# Fitting a minibinder to an abalone fatty acid-binding protein

The adipocyte-like fatty acid-binding protein from Haliotis offers a site where methionines and aromatic rings lie close to polar strands and loops. A binder must cover the greasy surface without burying polar groups that have no partner.

Target sequence: MAESQSESDNLREIRTKFVGKWRLVGSENFEDFLKEMGAPYPARKMAGFSKPDCEVSIIDDKVKVNTTTTFWSQEDIIQFDVDYEKEIQKTKMKCHAKYDGGSIHMTMEPIDGSSIKPQKQTRYIEDGNMVLKIEVGDVVAKRIFGRV

Starting design, a 66-residue helical minibinder: EIEYSDEEIKQFIEVYKESAKTFSLEELKKLIEKYKDKLSEPARKWLEKQAKNEEAFRLIIYLLNI

The two are predicted to dock like this:
Amino acid sequence: MAESQSESDNLREIRTKFVGKWRLVGSENFEDFLKEMGAPYPARKMAGFSKPDCEVSIIDDKVKVNTTTTFWSQEDIIQFDVDYEKEIQKTKMKCHAKYDGGSIHMTMEPIDGSSIKPQKQTRYIEDGNMVLKIEVGDVVAKRIFGRV
Amino acid sequence: EIEYSDEEIKQFIEVYKESAKTFSLEELKKLIEKYKDKLSEPARKWLEKQAKNEEAFRLIIYLLNI
Repeated sequence: MAESQSESDNLREIRTKFVGKWRLVGSENFEDFLKEMGAPYPARKMAGFSKPDCEVSIIDDKVKVNTTTTFWSQEDIIQFDVDYEKEIQKTKMKCHAKYDGGSIHMTMEPIDGSSIKPQKQTRYIEDGNMVLKIEVGDVVAKRIFGRV
Repeated sequence: EIEYSDEEIKQFIEVYKESAKTFSLEELKKLIEKYKDKLSEPARKWLEKQAKNEEAFRLIIYLLNI
């Protein structure tokens, strides 16, 4: 039987796999990501003191990701299969998200003249952890979150 | 390239936390003045340089919550 998976089936999988509270337990190539983005040394050090927690929930058939760090909390309400905008500290980003192959895929780019580079962000489950893979230019980095 | 102490980095963190609430270079300038007696001269000069460049400020703010 070869049926397309419905949006409600996707949300059920997301509820099982991603919903909950997560805490950063590791990173891969995060320094190279910060350099590729143009972060100067003091900013890279400040980011190193950041230990994000994430809370993932479902609200009105959308996926909310609330990331809390030493600095502040940032909310993203992810909408699937449409272009949507989000604002990160007055920088407007155009986003497009898709759920496929058990992963949440997102592309994002600035739309207000910012020098922030376009990036691809993929969330998936691996060994009980939620991995956020970030791709910018030729750099691939990961933030690894353990369930709280 | 100047290396900053862990205490200086923590002071930068506090300055950026407060300035990001309004996303305001004017607030960053005020916070630099407020904390000047707790900052080494290289640390103060680095913050003052960031206060002159909105694109640098926006980039740093974006990267602190990734």

All structures and outcomes here are computed rather than measured, with binding changes based on how a structure prediction model rates each variant's interface. Every edit is in the binder, and each mutant is compared with the working design, the best one so far.

## 1. E1L and I9E

With E1L and I9E, the mutant is predicted to bind far worse, and the model cannot place it reliably. The binder's Glu1 has no consistent contact, but Ile9, in helix 1, lies against the target's Pro42, Lys45, Met46 and Phe49. A charge on that mostly nonpolar patch is the likelier problem, though the edits are not separated.

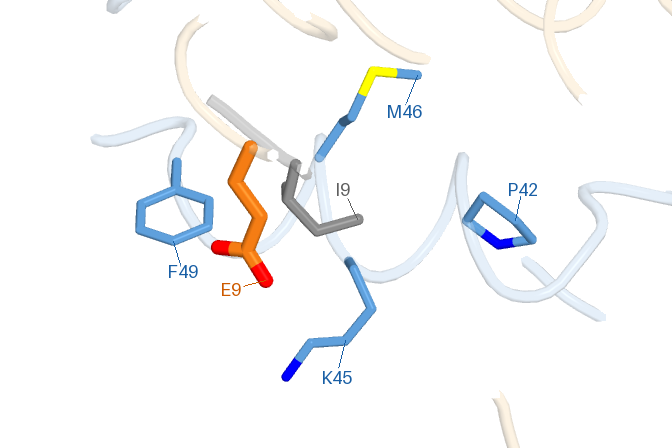
I9E beside target Pro42, Lys45, Met46 and Phe49, with the old side chain gray, the new one orange and target residues blue. Each close-up shows one of several predicted models, with close polar atoms joined by dashes; the text follows the consensus of the predictions, so the two can differ.

## 2. I13F and R58E

Together, I13F and R58E are predicted to be harmful. In helix 1, phenylalanine keeps the contacts with target Met46, Phe49 and Phe71 and adds Ser50. In helix 4, glutamate gives up arginine's hydrogen bond to target Thr91 and salt bridge with Asp112, and rests on Gln89. Either the added bulk or the reversed charge could be responsible.

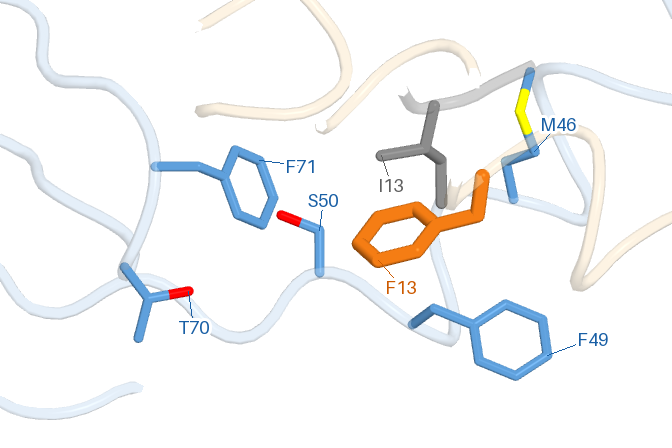
I13F with target Met46, Phe49, Ser50 and Phe71.

## 3. E1Y and L64I

The mutant carrying E1Y and L64I is predicted to bind much worse. Position 1 still finds no lasting partner. The binder's Leu64, in helix 4, nestles among target Met46, Ala47, Phe71 and Trp72, whereas isoleucine keeps only Phe71. Branching nearer the backbone probably fits this hollow poorly.

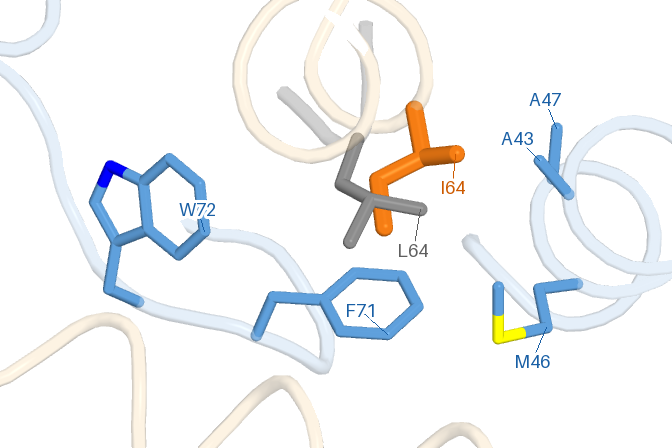
L64I with target Met46, Ala47, Phe71 and Trp72.

## 4. W46M

W46M alone is predicted to be very harmful. The binder's Trp46, in helix 3, covers the target's Pro42 and Met46, while its replacement touches only Pro42. A flexible chain seems a poor substitute for the broad ring, which may also brace the binder's fold.

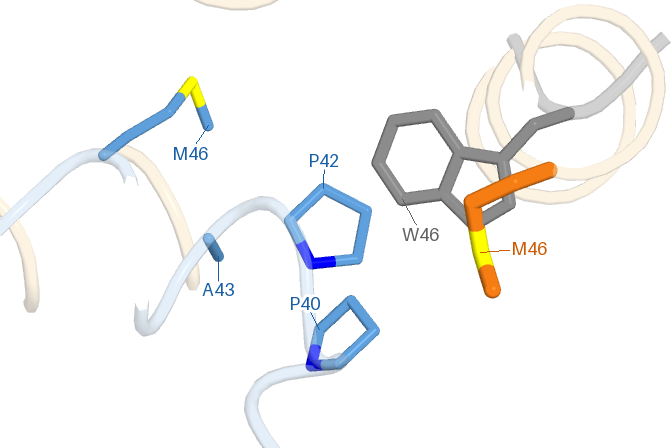
W46M with target Pro40, Pro42, Ala43 and Met46.

## 5. N65H

N65H is predicted to be harmless, with no clear gain. The binder's Asn65, at the end of helix 4, hydrogen-bonds to target Thr69 and Trp72. Histidine drops those bonds and lies against Trp72, Gln74 and Ile88, so new packing may offset the loss. The starting design remains the working design.

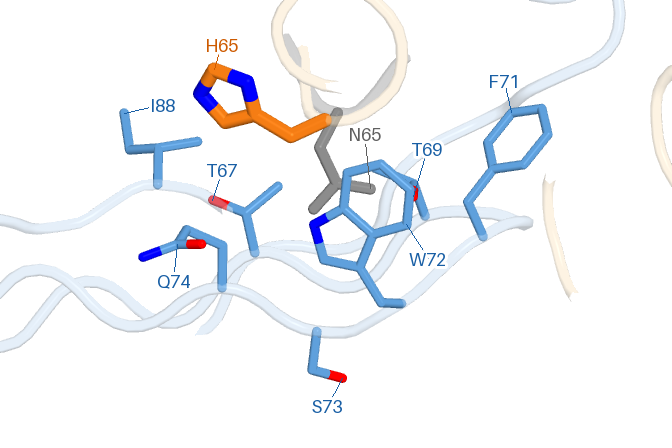
N65H with target Thr69, Trp72, Gln74 and Ile88.

## 6. K10R and K17I

Combining K10R and K17I gives a mutant predicted to bind far worse, with no dependable placement. On helix 1, the binder's Lys10 leans on target Phe49, and Lys17 on Thr70 and Phe71. Lysine can lay its carbon chain on a ring while keeping its charge in water. Isoleucine cannot copy that, but neither edit can be singled out.

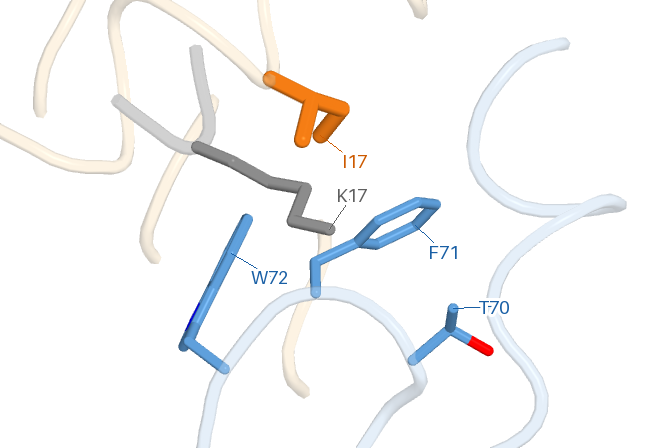
K17I with target Thr70, Phe71 and Trp72.

## 7. F23R and I61L

With F23R and I61L, the design is predicted to bind better. The binder's loop residue Phe23 rests on target Gln89 and Lys90, whereas arginine only grazes Trp72 and Gln89. In helix 4, Leu61 keeps the Gln89 contact and trades packing against Trp72 for a backbone hydrogen bond to it. The binder's Arg58 also moves from target Asp112 toward Gln89 and Lys90.

Leucine may seat the helix better, or arginine may suit an exposed edge. Both edits enter the working design.

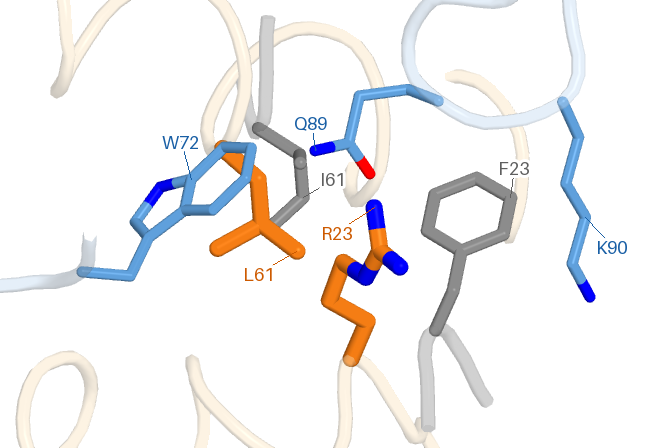
F23R and I61L with target Trp72, Gln89 and Lys90.

## 8. N65K

On this new working design, N65K is predicted to be very harmful, and no trustworthy complex emerges. The binder's Asn65 here hydrogen-bonds to target Thr69 and the backbone of Thr67, and touches Trp72. A long, charged side chain may be hard to accommodate in this particular arrangement.

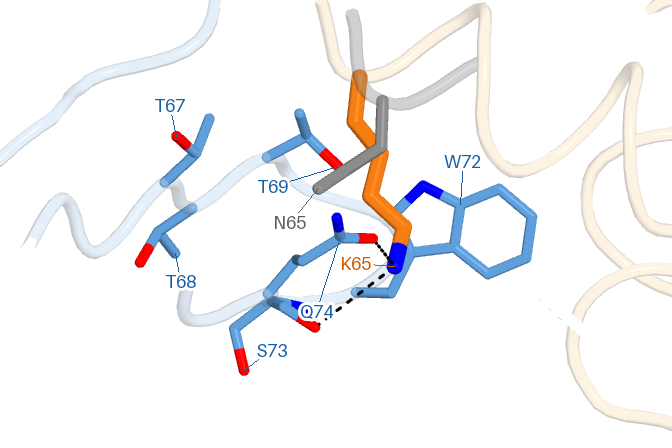
N65K with target Thr67, Thr69 and Trp72.

## 9. Y4M and N65T

Y4M paired with N65T is predicted to bind far worse. In the binder's opening loop, Tyr4 spans target Tyr41 and Pro42, but methionine holds only Pro42. Thr65 retains target Trp72 and loses the hydrogen bonds, without the extra packing that histidine finds. Both changes thin the interface, and either may matter.

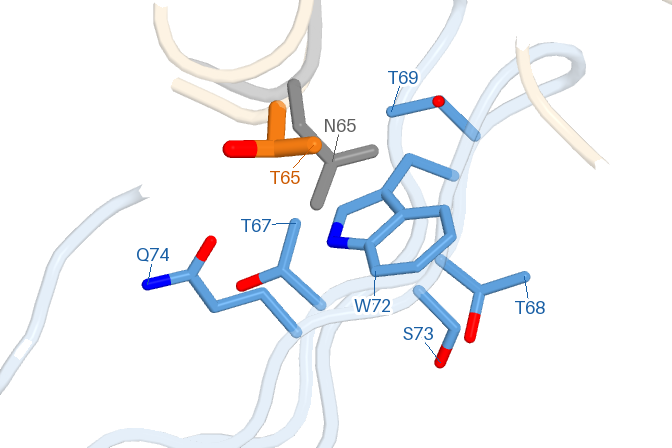
N65T with target Thr67, Thr69 and Trp72.

## 10. F12Y

Though it adds just a hydroxyl, F12Y is predicted to be very harmful. Both rings reach from helix 1 to target Pro42 and Met46, so the contacts do not explain the result. One possibility is that the hydroxyl is buried without a partner.

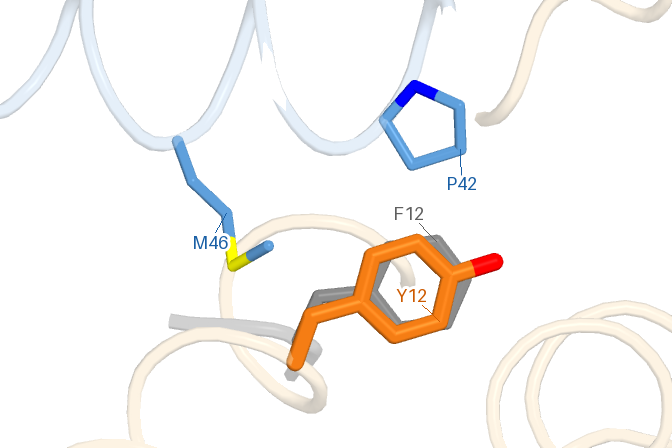
F12Y with target Pro42 and Met46.

## 11. E3R and Y62N

The mutant with E3R and Y62N is predicted to bind worse. Arg3 loses the binder's loop contact with target Tyr41. In helix 4, Tyr62 lies among target Met37, Ile88, Met108 and Ile116 and hydrogen-bonds to Gln119, while asparagine touches only Ile88 and Gln89. Underfilling that pocket is a plausible cause, though the arginine may contribute.

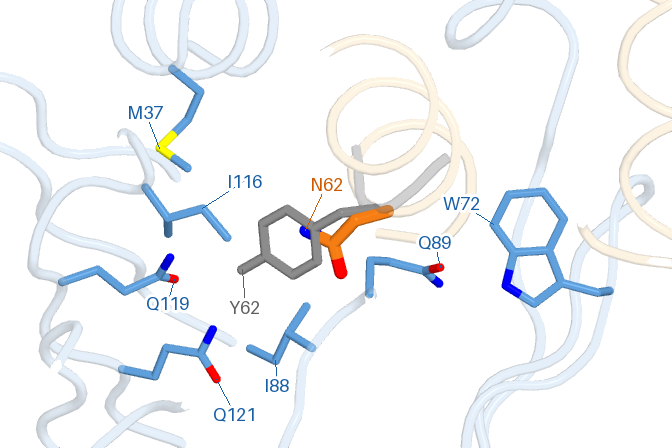
Y62N with target Met37, Ile88, Ile116 and Gln119.

## 12. I66Y

I66Y is predicted to be helpful. The binder's last residue already meets target Phe30 and Phe33 and makes a backbone hydrogen bond to Arg143. Tyrosine keeps all this, reaches Ile134 and hydrogen-bonds to Gln119. Its ring appears to suit the greasy lining, and its hydroxyl the polar group beyond. The edit joins F23R and I61L in the working design.

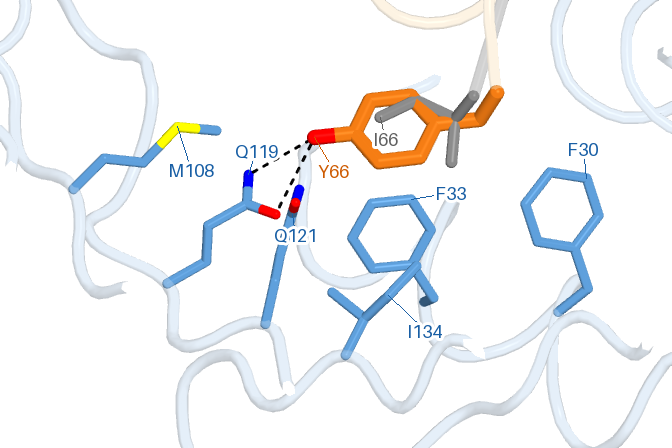
I66Y with target Phe30, Phe33, Gln119 and Ile134.

## 13. I13V and I60T

Introducing I13V and I60T is predicted to be harmful. Val13 keeps the same target partners, Met46, Phe49 and Phe71, with a smaller side chain. In helix 4, Ile60 sits on target Ala43, but threonine only brushes Ala43 and Met46. Reduced nonpolar cover at either position could account for the decline.

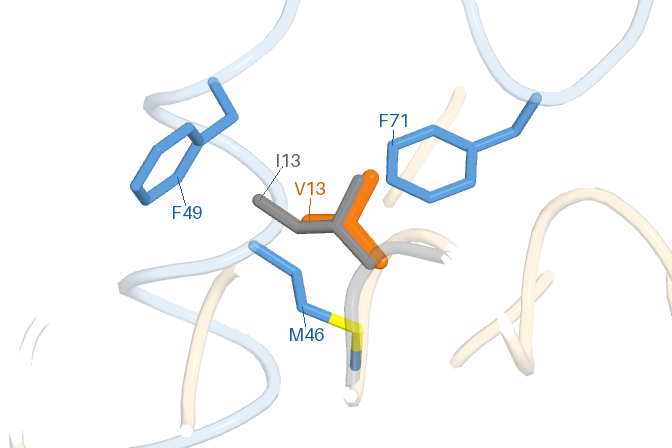
I13V with target Met46, Phe49 and Phe71.

## 14. I9A and L59Y

With I9A and L59Y, the mutant is predicted to bind much worse. Ala9 loses isoleucine's hold on target Pro42 and Lys45. The binder's Leu59, in helix 4, makes only glancing contact, whereas tyrosine hydrogen-bonds to the backbone of target Met37 and meets Gln89 and Ile116. These additions may fail to repay the loss at position 9, or may themselves displace the helix.

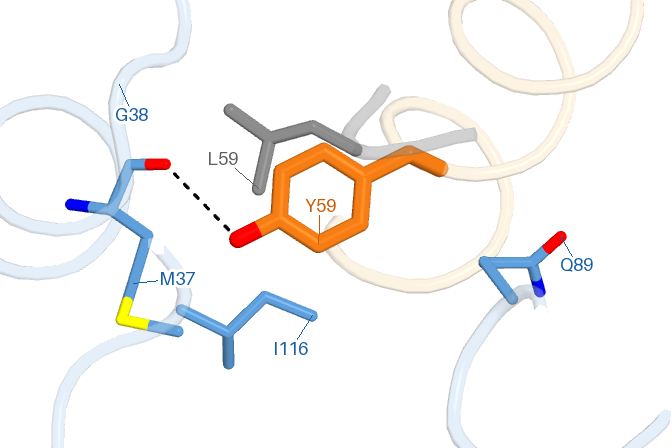
L59Y with target Met37, Gln89 and Ile116.

## 15. I2V and L64H

I2V with L64H is predicted to be very harmful, leaving the binder's placement uncertain. Its Ile2 only skims target Tyr41, while Leu64 fits against Met46, Ala47 and Phe71. A polar ring in that hollow is the stronger suspect, consistent with the isoleucine result, although neither substitution at 64 is tested alone.

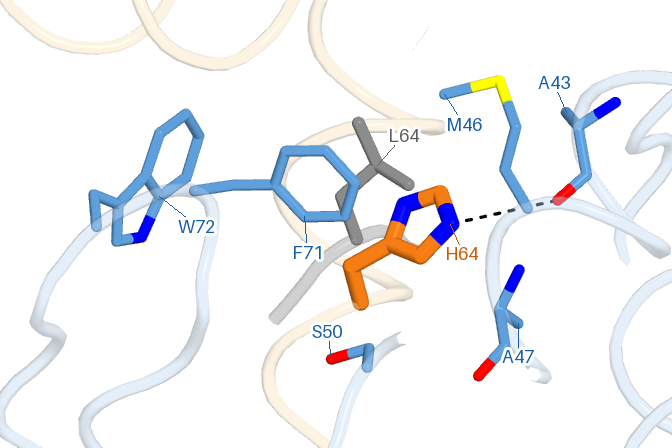
L64H with target Met46, Ala47 and Phe71.

## 16. F12M

F12M is predicted to be harmless, and the working design keeps its phenylalanine. Methionine holds target Pro42 but loses Met46, which the binder's Trp46 now touches. Set beside the tyrosine result, this suggests that position 12 needs a nonpolar side chain more than a ring.

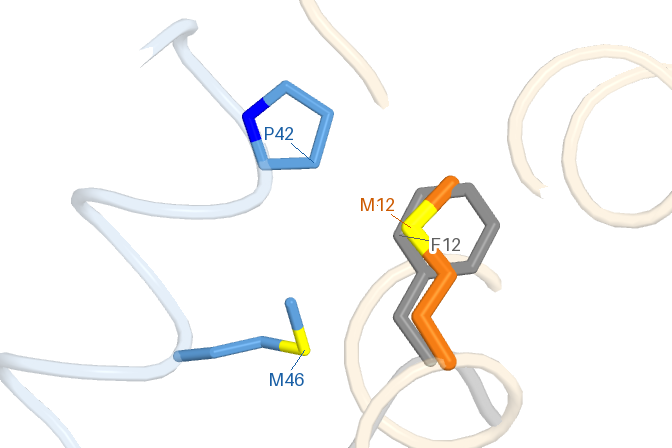
F12M with target Pro42 and Met46.

## 17. E3K and N65K

The mutant combining E3K and N65K is predicted to bind about as well as the working design, and is not carried forward. Lys3 maintains the contact with target Tyr41. Lys65 gives up hydrogen bonds to the backbone of target Thr67 and Trp72 and lies along Trp72, Gln74 and Ile88, much as histidine does.

The binder's Tyr66 also gains a hydrogen bond to target Gln121. The contrast with mutant 8 suggests that lysine's effect depends on context, with Tyr66, Lys3 or both making the difference.

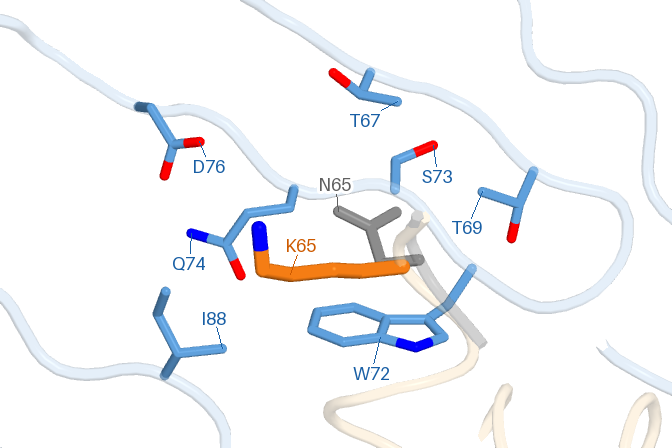
N65K with target Thr67, Trp72, Gln74 and Ile88.

## What this target wants from a binder

The best design is mutant 12, carrying F23R, I61L and I66Y. It has a confidently modelled interface and is predicted to bind far better than the start.

Final sequence: EIEYSDEEIKQFIEVYKESAKTRSLEELKKLIEKYKDKLSEPARKWLEKQAKNEEAFRLILYLLNY

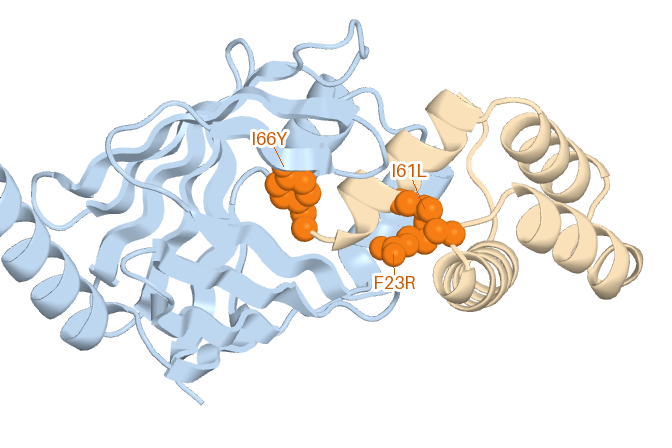
The final complex, with the target pale blue, the binder pale orange and side chains that differ from the start as orange spheres.

The predictions favor nonpolar cover over the target's Pro42, Met46, Phe49 and Phe71, supplied by the binder's Ile9, Phe12, Ile13, Trp46 and Leu64. Single edits support a broad ring at 46 and phenylalanine or methionine at 12. Paired edits suggest, less firmly, keeping isoleucine at 9, 13 and 60, leucine at 64 and tyrosine at 4. The binder's Leu63, against target Phe33, Leu34 and Met37, is untested.

Deeper in the site, the predictions favor aromatic side chains with a hydrogen-bonding tip. The binder's Tyr66 gives the clearest evidence, and Tyr62 also reaches the target's Gln119. Arg23 and Leu61 are favored as a pair, while asparagine is the safest choice at the context-sensitive position 65.

The predictions argue against placing charge or unpartnered polar groups on the greasy patch, shrinking the side chains that cover it, or assuming that extra contacts mean a better design.